# Side-chain replacements in a minibinder for a YbaB/EbfC protein

The target is a YbaB/EbfC family DNA-binding protein from Nonomuraea.

Target sequence: MNESGSFDPELDRLVAEFRAEAQPLSDVIGQVNEIQGEAASAGGKVVVRVAPSGELLGLRIDRRAMRMGSEDLAEAIMDAARQAMMDAGRKTMQVAKPYLDLE

Starting binder sequence: SILSLPEFARARLFLPEADPRAVITQHRLYLINQRQLNRFRRKLRRALAERGQGTEENVEALLQ

Modelled complex:
């Protein structure tokens, strides 16, 4: 029965069309939210992972990198972080590209 | 979650020289999603109004 809160075929069809049209964008948004940028410096001895927001998600320092002076190690970490942010940006653009023209 | 305008501003405070493409793209996807939702809300509101049921509560219920 239609207006008593039961089945209404035309309204059901409109909702189904909405969900089918919305699903690909919803999937892309979910994919983008899971992207992590990753990069290395110091010959691979320093590795950084970041969220799209820039939040640091991981930092790995090989024991051999501890031979660097503290200032050099700090710069290597910052260099890897900057490159990880670029990696996140690149990945995000590749996933979202089909939808950016809808703006 | 989709990065909103406050989160976009917050991200720039963490890494001032960072590449902002990921943050900007998340914001753009949010806006595109809102435009799509509003388009469908208008369609549903119109269809419900033709049936004497055109309240915002009824529109949102169908979008769940």
């Amino acid at each position: 029965m239609n207006e008593s809160g039961s089945f209404d075929p035309e309204l059901d069809r409109l909702v189904a069309e909405f969900r089918a049209e919305a699903q690909p964008l919803s999937d892309v948004i979910g994919q983008v939210n899971e992207i992590q940028g990753e990069a290395a410096s110091a010959g691979g001895k320093v590795v950084v992972r970041v969220a799209p927001s820039g939040e640091l998600l991981g930092l790995r320092i090989d024991r051999r990198a501890m031979r660097m002076g503290s200032e050099d190690l700090a710069e290597a970490i910052m260099d890897a972080a900057r490159q990880a942010m670029m990696d996140a940006g690149r990945k995000t653009m590749q996933v979202a590209k089909p939808y950016l023209d809808l703006e | 979650s989709i990065l909103s305008l406050p989160e976009f501003a917050r991200a720039r405070l963490f890494l001032p020289e960072a590449d902002p493409r990921a943050v900007i793209t998340q914001h753009r996807l949010y806006l595109i999603n809102q435009r799509q939702l509003n388009r469908f809300r208008r369609k549903l509101r119109r269809a419900l109004a033709e049936r004497g049921q055109g309240t915002e509560e009824n529109v949102e219920a169908l979008l769940q």

All structures and effects on binding are computed predictions, untested by experiment.

## Trial 1

Problem: The starting binder is our first reference. Is it worth changing its Glu17 to Gly?

Solution: Probably, yes. A large gain in binding is predicted, and this variant becomes the reference. In a binder loop, Glu17 only grazes target Arg82, and Gly17 only grazes target Met85. Elsewhere, binder Asp19 gains packing against target Gly89, and binder Leu29 against target Leu25 and Tyr99, while some contacts with target Met85 and Ser53 disappear. Glycine's backbone freedom may let its neighbours settle more favourably.

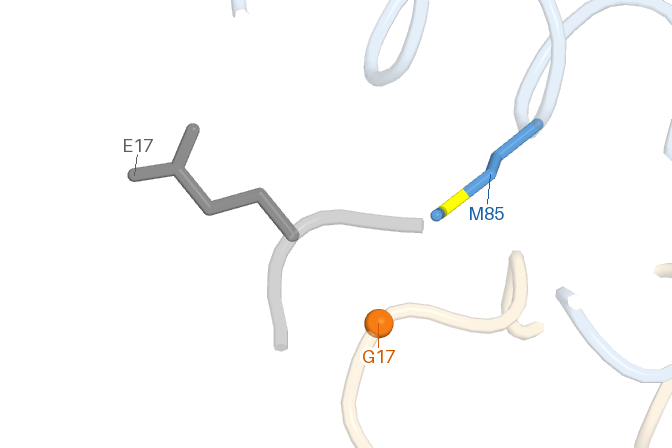
Glu17 to Gly near target Met85, with the old binder overlaid on the new pose, the old side chain gray, the new residue orange and the target blue. In every panel, a dashed line is a polar contact in that particular model; the text counts only contacts that most of the models share.

## Trial 2

Problem: State whether binder Leu15 to Arg is favourable or unfavourable for binding.

Solution: Neither; it looks neutral in the prediction, and the reference stays. Both loop residues rest against target Gly54. Leucine's backbone hydrogen bond to the backbone of target Ser53 is lost, while binder Leu44 gains contact with target Leu14.

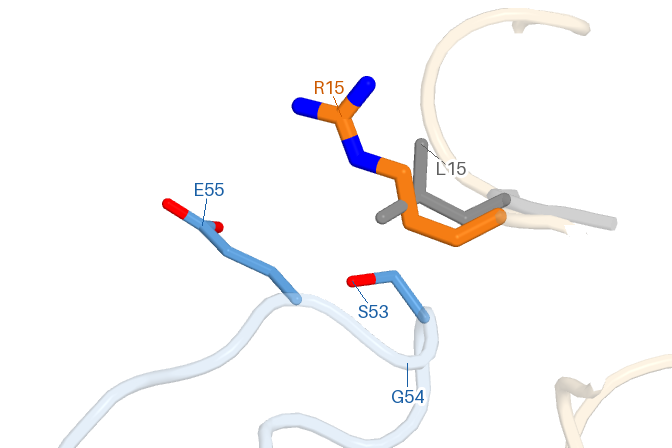
Leu15 to Arg beside target Ser53, Gly54 and Glu55.

## Trial 3

Problem: Does binder Phe40 to Ser give the target a stronger partner than the reference?

Solution: No, a far weaker one is predicted, so we keep Phe40. From the binder's second helix, its ring lies against target Leu14, Val15 and Phe18. Serine is probably too small and polar to cover this hydrophobic patch, though the variant cannot be placed reliably enough to read its contacts.

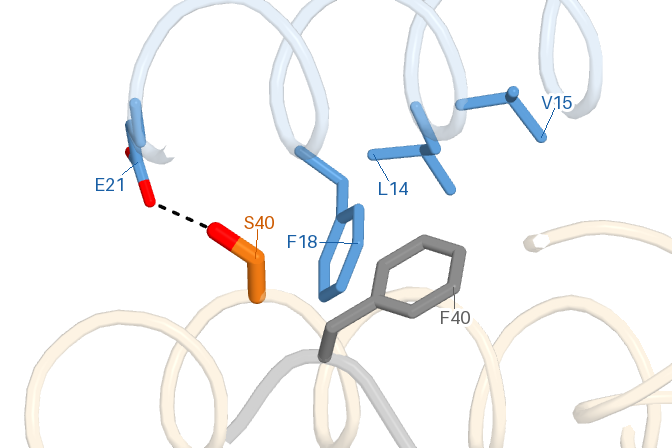
Phe40 to Ser with target Leu14, Val15, Phe18 and Glu21.

## Trial 4

Problem: Say whether binder Arg21 to Lys raises binding.

Solution: It doesn't; it lowers predicted binding, and the reference stands. Both residues, on the second helix, pack against target Gly89, Arg90 and Met93, but only arginine hydrogen-bonds to the backbone of target Met86. Binder Gln26 also loses contact with target Val32. These losses accompany the decline without establishing its cause.

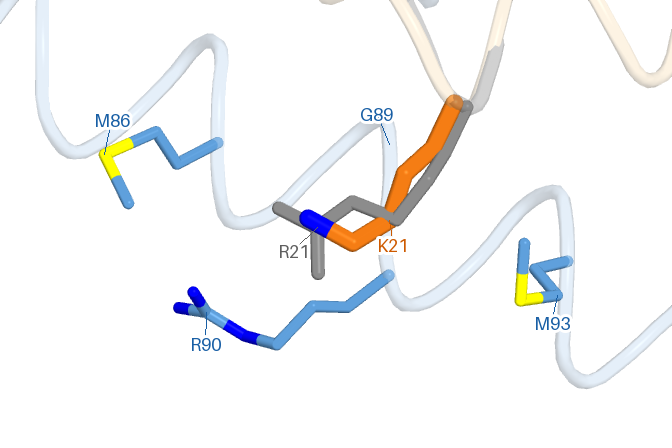
Arg21 to Lys among target Met86, Gly89, Arg90 and Met93.

## Trial 5

Problem: Consider Phe8 to Arg together with Ala18 to Lys in the binder. Worth it?

Solution: Probably not; binding is predicted to fall, and neither is kept. Phe8, in the first helix, brushes target Ile29, while Ala18, in a loop, lightly touches target Pro52, Ser53, Gly54 and Met85. Neither long, charged replacement finds a steady contact. The binder shifts, trading several contacts and losing that between its Phe40 and target Leu14. We cannot blame either replacement alone.

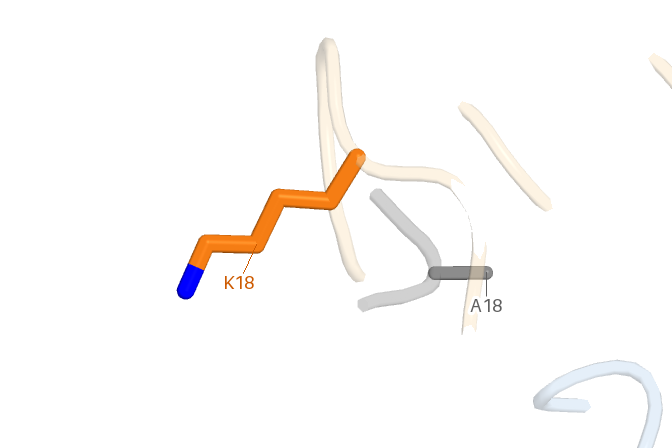
Ala18 to Lys, with the old binder overlaid on the new pose.

## Trial 6

Problem: Is binder Arg21 to Pro favourable or unfavourable?

Solution: Neither; modelled binding is about the same, so the reference remains. Proline gives up arginine's hydrogen bond and only skims target Met85, Met86 and Gly89, but it also removes a positive charge near target Arg90. The pose shifts, bringing binder Phe14 onto target Met85 and binder Ala22 onto target Ala88. The hydrogen bond therefore appears dispensable.

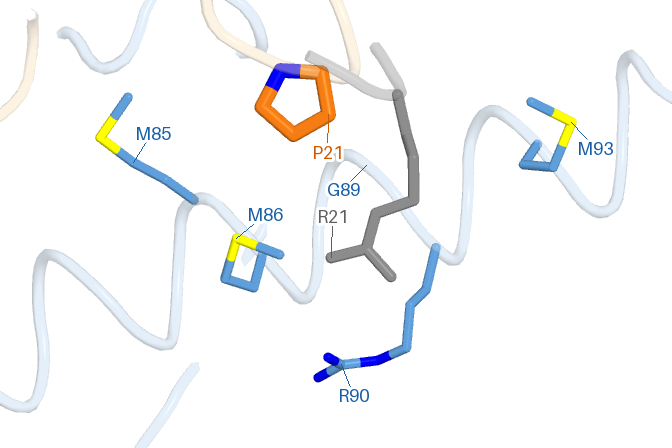
Arg21 to Pro near target Met85, Met86, Gly89 and Arg90.

## Trial 7

Problem: Could you check whether binder Phe40 to Glu makes a stronger partner?

Solution: No, a much weaker one is expected, and it is set aside. As with serine, no trustworthy pose emerges. The nonpolar surface of target Leu14, Val15 and Phe18 presumably suits the ring far better than a carboxylate, which is costly to take out of water.

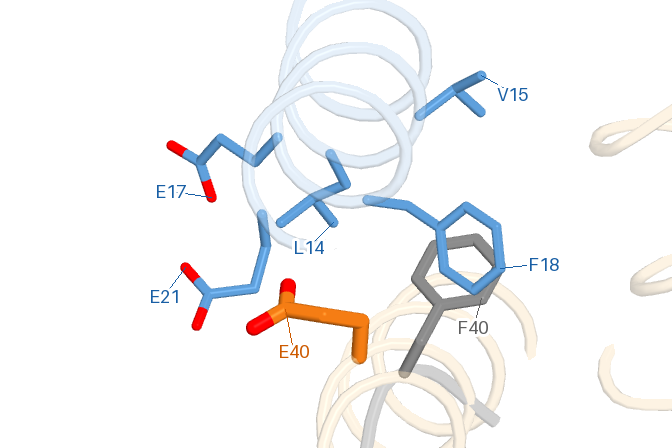
Phe40 to Glu with target Leu14, Val15, Glu17, Phe18 and Glu21.

## Trial 8

Problem: Say whether binder Phe8 to Met raises binding.

Solution: It doesn't; predicted binding is flat, and Phe8 stays. Flexible methionine packs against target Leu25 and Ile29, where the ring hardly reaches Ile29. Meanwhile, binder Arg51 loses its packing with target Glu10. Extra contact at one position need not improve the whole interface.

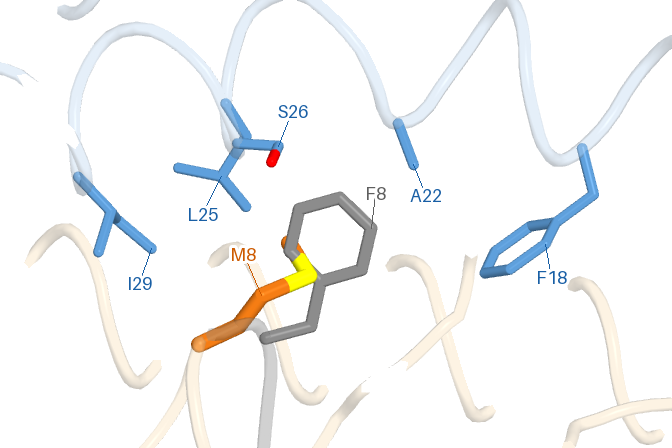
Phe8 to Met facing target Leu25 and Ile29.

## Trial 9

Problem: Is it worth combining Asn33 to Glu with Leu44 to Ala in the binder?

Solution: Probably, yes. A gain in binding is predicted, and both enter the reference. On the second helix, Glu33 lies against target Leu25 just as asparagine does. Leu44 lightly touches target Leu11 and Leu14, and Ala44 only the latter. Binder Glu7 gains a hydrogen bond to the target's own Asn33. Glutamate generally suits a helix better than asparagine, which might help, but the contacts explain little and neither replacement is tested alone.

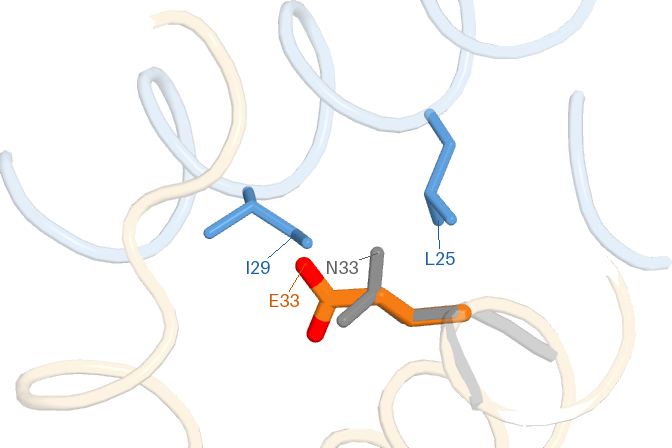
Binder Asn33 to Glu beside target Leu25 and Ile29.

## Trial 10

Problem: On this new reference, state whether binder Arg21 to Lys is favourable or unfavourable.

Solution: Neither; here it is predicted to be neutral, and Arg21 stays. Lysine again packs against target Gly89, Arg90 and Met93 without bonding to Met86. Binder Ala22 gains target Thr92, while binder Glu7 and Phe14 lose target Asn33 and Pro52, respectively. Comparison with trial 4 suggests that the cost of lysine depends on the rest of the binder.

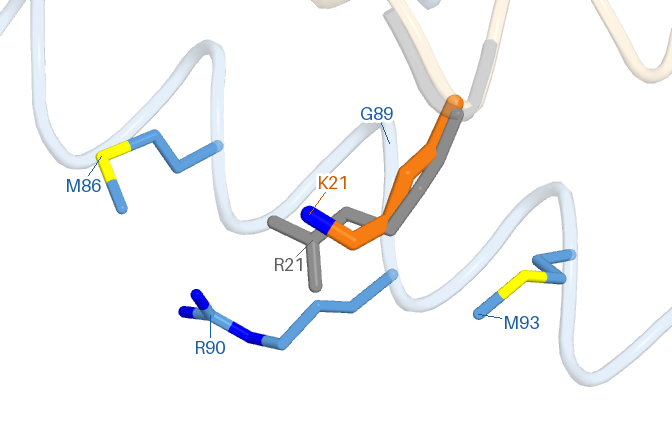
Arg21 to Lys beside target Met86, Gly89, Arg90 and Met93.

## Trial 11

Problem: Does binder Glu7 to Gln give the target a stronger partner?

Solution: No, an equivalent one by prediction, so the reference holds. Gln7, in the first helix, makes no lasting contact with the target. Glutamate's hydrogen bond to target Asn33 thus seems to contribute little, perhaps because water can satisfy the same groups.

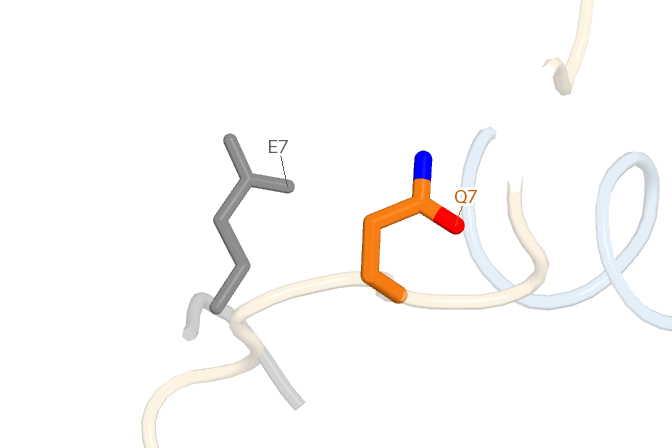
Glu7 to Gln, with the old binder overlaid on the new pose.

## Trial 12

Problem: Say whether binder Thr25 to Tyr, together with Lys43 to Trp, raises binding.

Solution: It doesn't; the pair lowers computed binding and is dropped. Both sit on the second helix. Tyr25 exchanges threonine's contact with target Thr92 for Met93, Ala96, Lys97 and Leu100. Trp43 keeps target Leu14 and adds Leu11 and Val15. Despite further gains elsewhere, binder Leu48 loses target Leu11, and binder Leu63 loses target Phe18. The bulky rings may displace useful packing, though their effects cannot be separated.

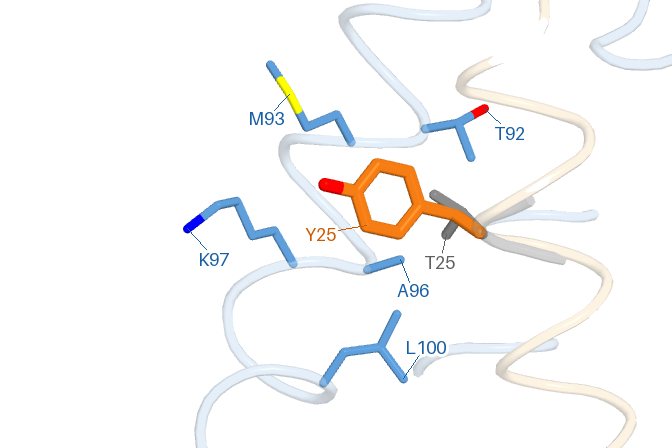
Thr25 to Tyr among target Thr92, Met93, Ala96, Lys97 and Leu100.

## Trial 13

Problem: Suppose we change binder Leu3 to Tyr. Worth it?

Solution: Not for binding; no change is expected, and Leu3 stays. This loop residue near the chain's start scarcely reaches target Phe18, and tyrosine finds no stable partner. The hydrogen bond from binder Glu7 to target Asn33 disappears, again without apparent cost.

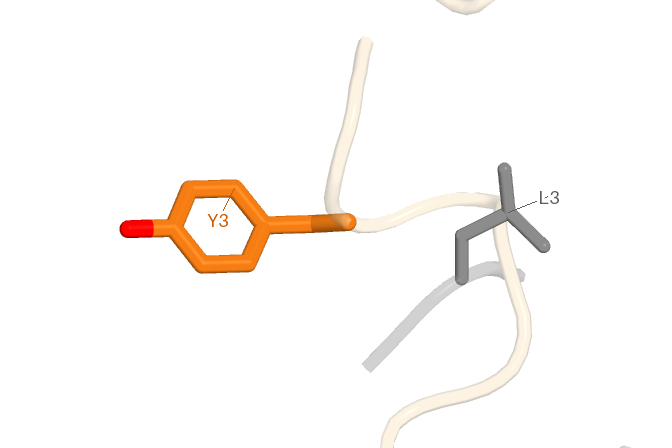
Leu3 to Tyr, with the old binder overlaid on the new pose.

## Trial 14

Problem: Is binder Arg21 to Ile, combined with Leu37 to Glu, favourable or unfavourable?

Solution: Neither; the pair is modelled as neutral and is not kept. Of arginine's target contacts, Ile21 retains only Met93. Further along the helix, Glu37 meets target Phe18 as leucine does. Binder Phe14 leaves target Pro52 and Ser53, while binder Ala18, Leu29 and Ile32 gain packing. Gains and losses may cancel.

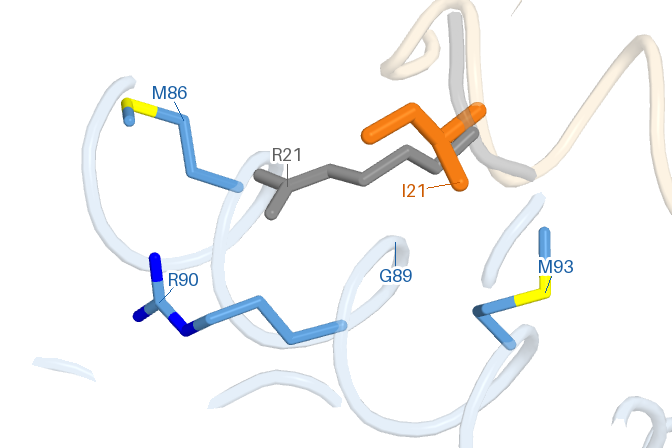
Arg21 to Ile near target Met86, Gly89, Arg90 and Met93.

## Trial 15

Problem: Could you check whether binder Leu13 to Gly makes a stronger partner than the reference?

Solution: Yes, a stronger partner is predicted, and it becomes the reference. Either loop residue only grazes target Ser53. Elsewhere, binder Ala18 settles against target Ser53 and binder Leu29 against target Ile29, while binder Glu7 loses its hydrogen bond. As at position 17, the benefit is plausibly indirect, arising from the backbone shapes glycine allows.

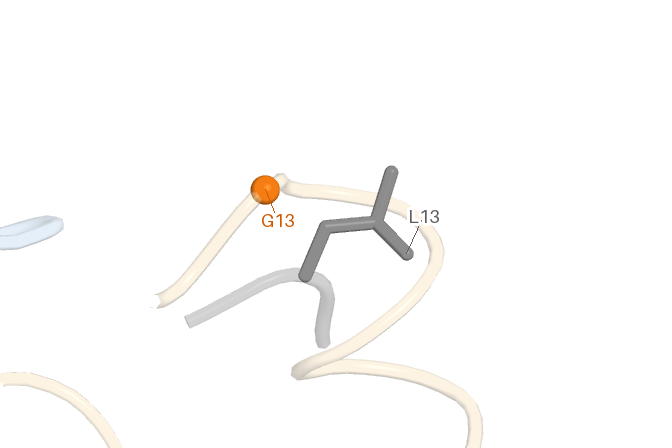
Leu13 to Gly in the binder.

## Trial 16

Problem: Say whether binder Ala22 to Tyr raises binding.

Solution: It doesn't; predicted binding falls, and we keep Ala22. From the second helix, alanine rests on target Pro52, and tyrosine additionally reaches Val32 and Thr92. Binder Gln26 and Ile32 gain contacts too, but binder Phe14 loses target Pro52. The large ring may crowd a site that alanine already fits.

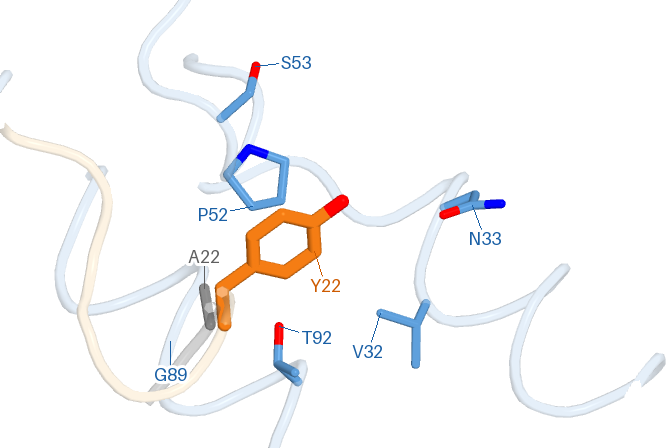
Ala22 to Tyr among target Val32, Pro52 and Thr92.

## Trial 17

Problem: Is binder Leu15 to Tyr worth making?

Solution: Not for binding; no change is expected, and the reference stays. Tyrosine preserves the backbone hydrogen bond to target Ser53 and the packing against Gly54, and adds target Glu55, while binder Ala18 loses target Ser53. With arginine also neutral, this loop position appears tolerant.

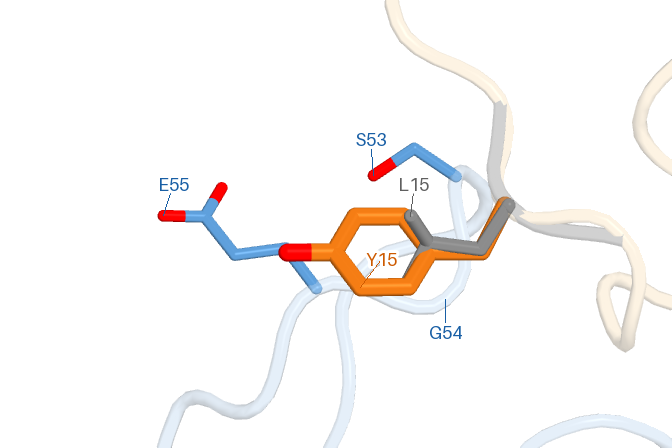
Leu15 to Tyr beside target Ser53, Gly54 and Glu55.

## The resulting design

The best design is the reference from trial 15, predicted to bind far better than the start. It carries Leu13 to Gly, Glu17 to Gly, Asn33 to Glu and Leu44 to Ala.

Final binder sequence: SILSLPEFARARGFLPGADPRAVITQHRLYLIEQRQLNRFRRKARRALAERGQGTEENVEALLQ

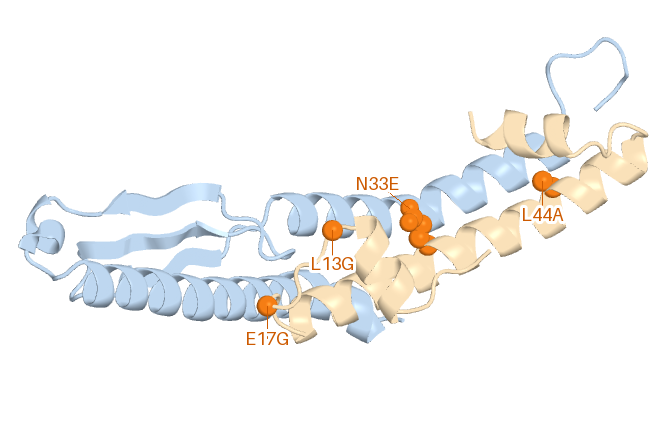
The final complex, with the target pale blue, the binder pale orange and the side chains that differ from the start as orange spheres.

## What does this target want from a binder?

The predictions most clearly favour a large hydrophobic side chain at binder position 40, where phenylalanine covers target Leu14, Val15 and Phe18. Binder Leu48, Leu62 and Leu63 extend that packing, while binder Leu29 meets target Leu25, Val28, Ile29, Tyr99 and Leu100. Binder Arg35 forms a salt bridge with target Glu103, Arg39 with Glu21, and Arg51 with Asp8 and Glu10. These leucines and arginines are never replaced, so their value is inferred from modelled contacts alone.

In the binder loop beside target Pro52 to Gly54, the predictions favour glycine at positions 13 and 17 and accept varied side chains at 15. They favour binder Glu33 and Ala44 as a pair. Position 21 does not seem to require arginine, although no alternative tried improves on it.

They disfavour serine or glutamate at 40, tyrosine in place of the small Ala22, the charged pair Arg8 and Lys18, and the bulky pair Tyr25 and Trp43. Overall, they favour preserving the hydrophobic packing and giving the loop freedom over enlarging side chains to add contacts.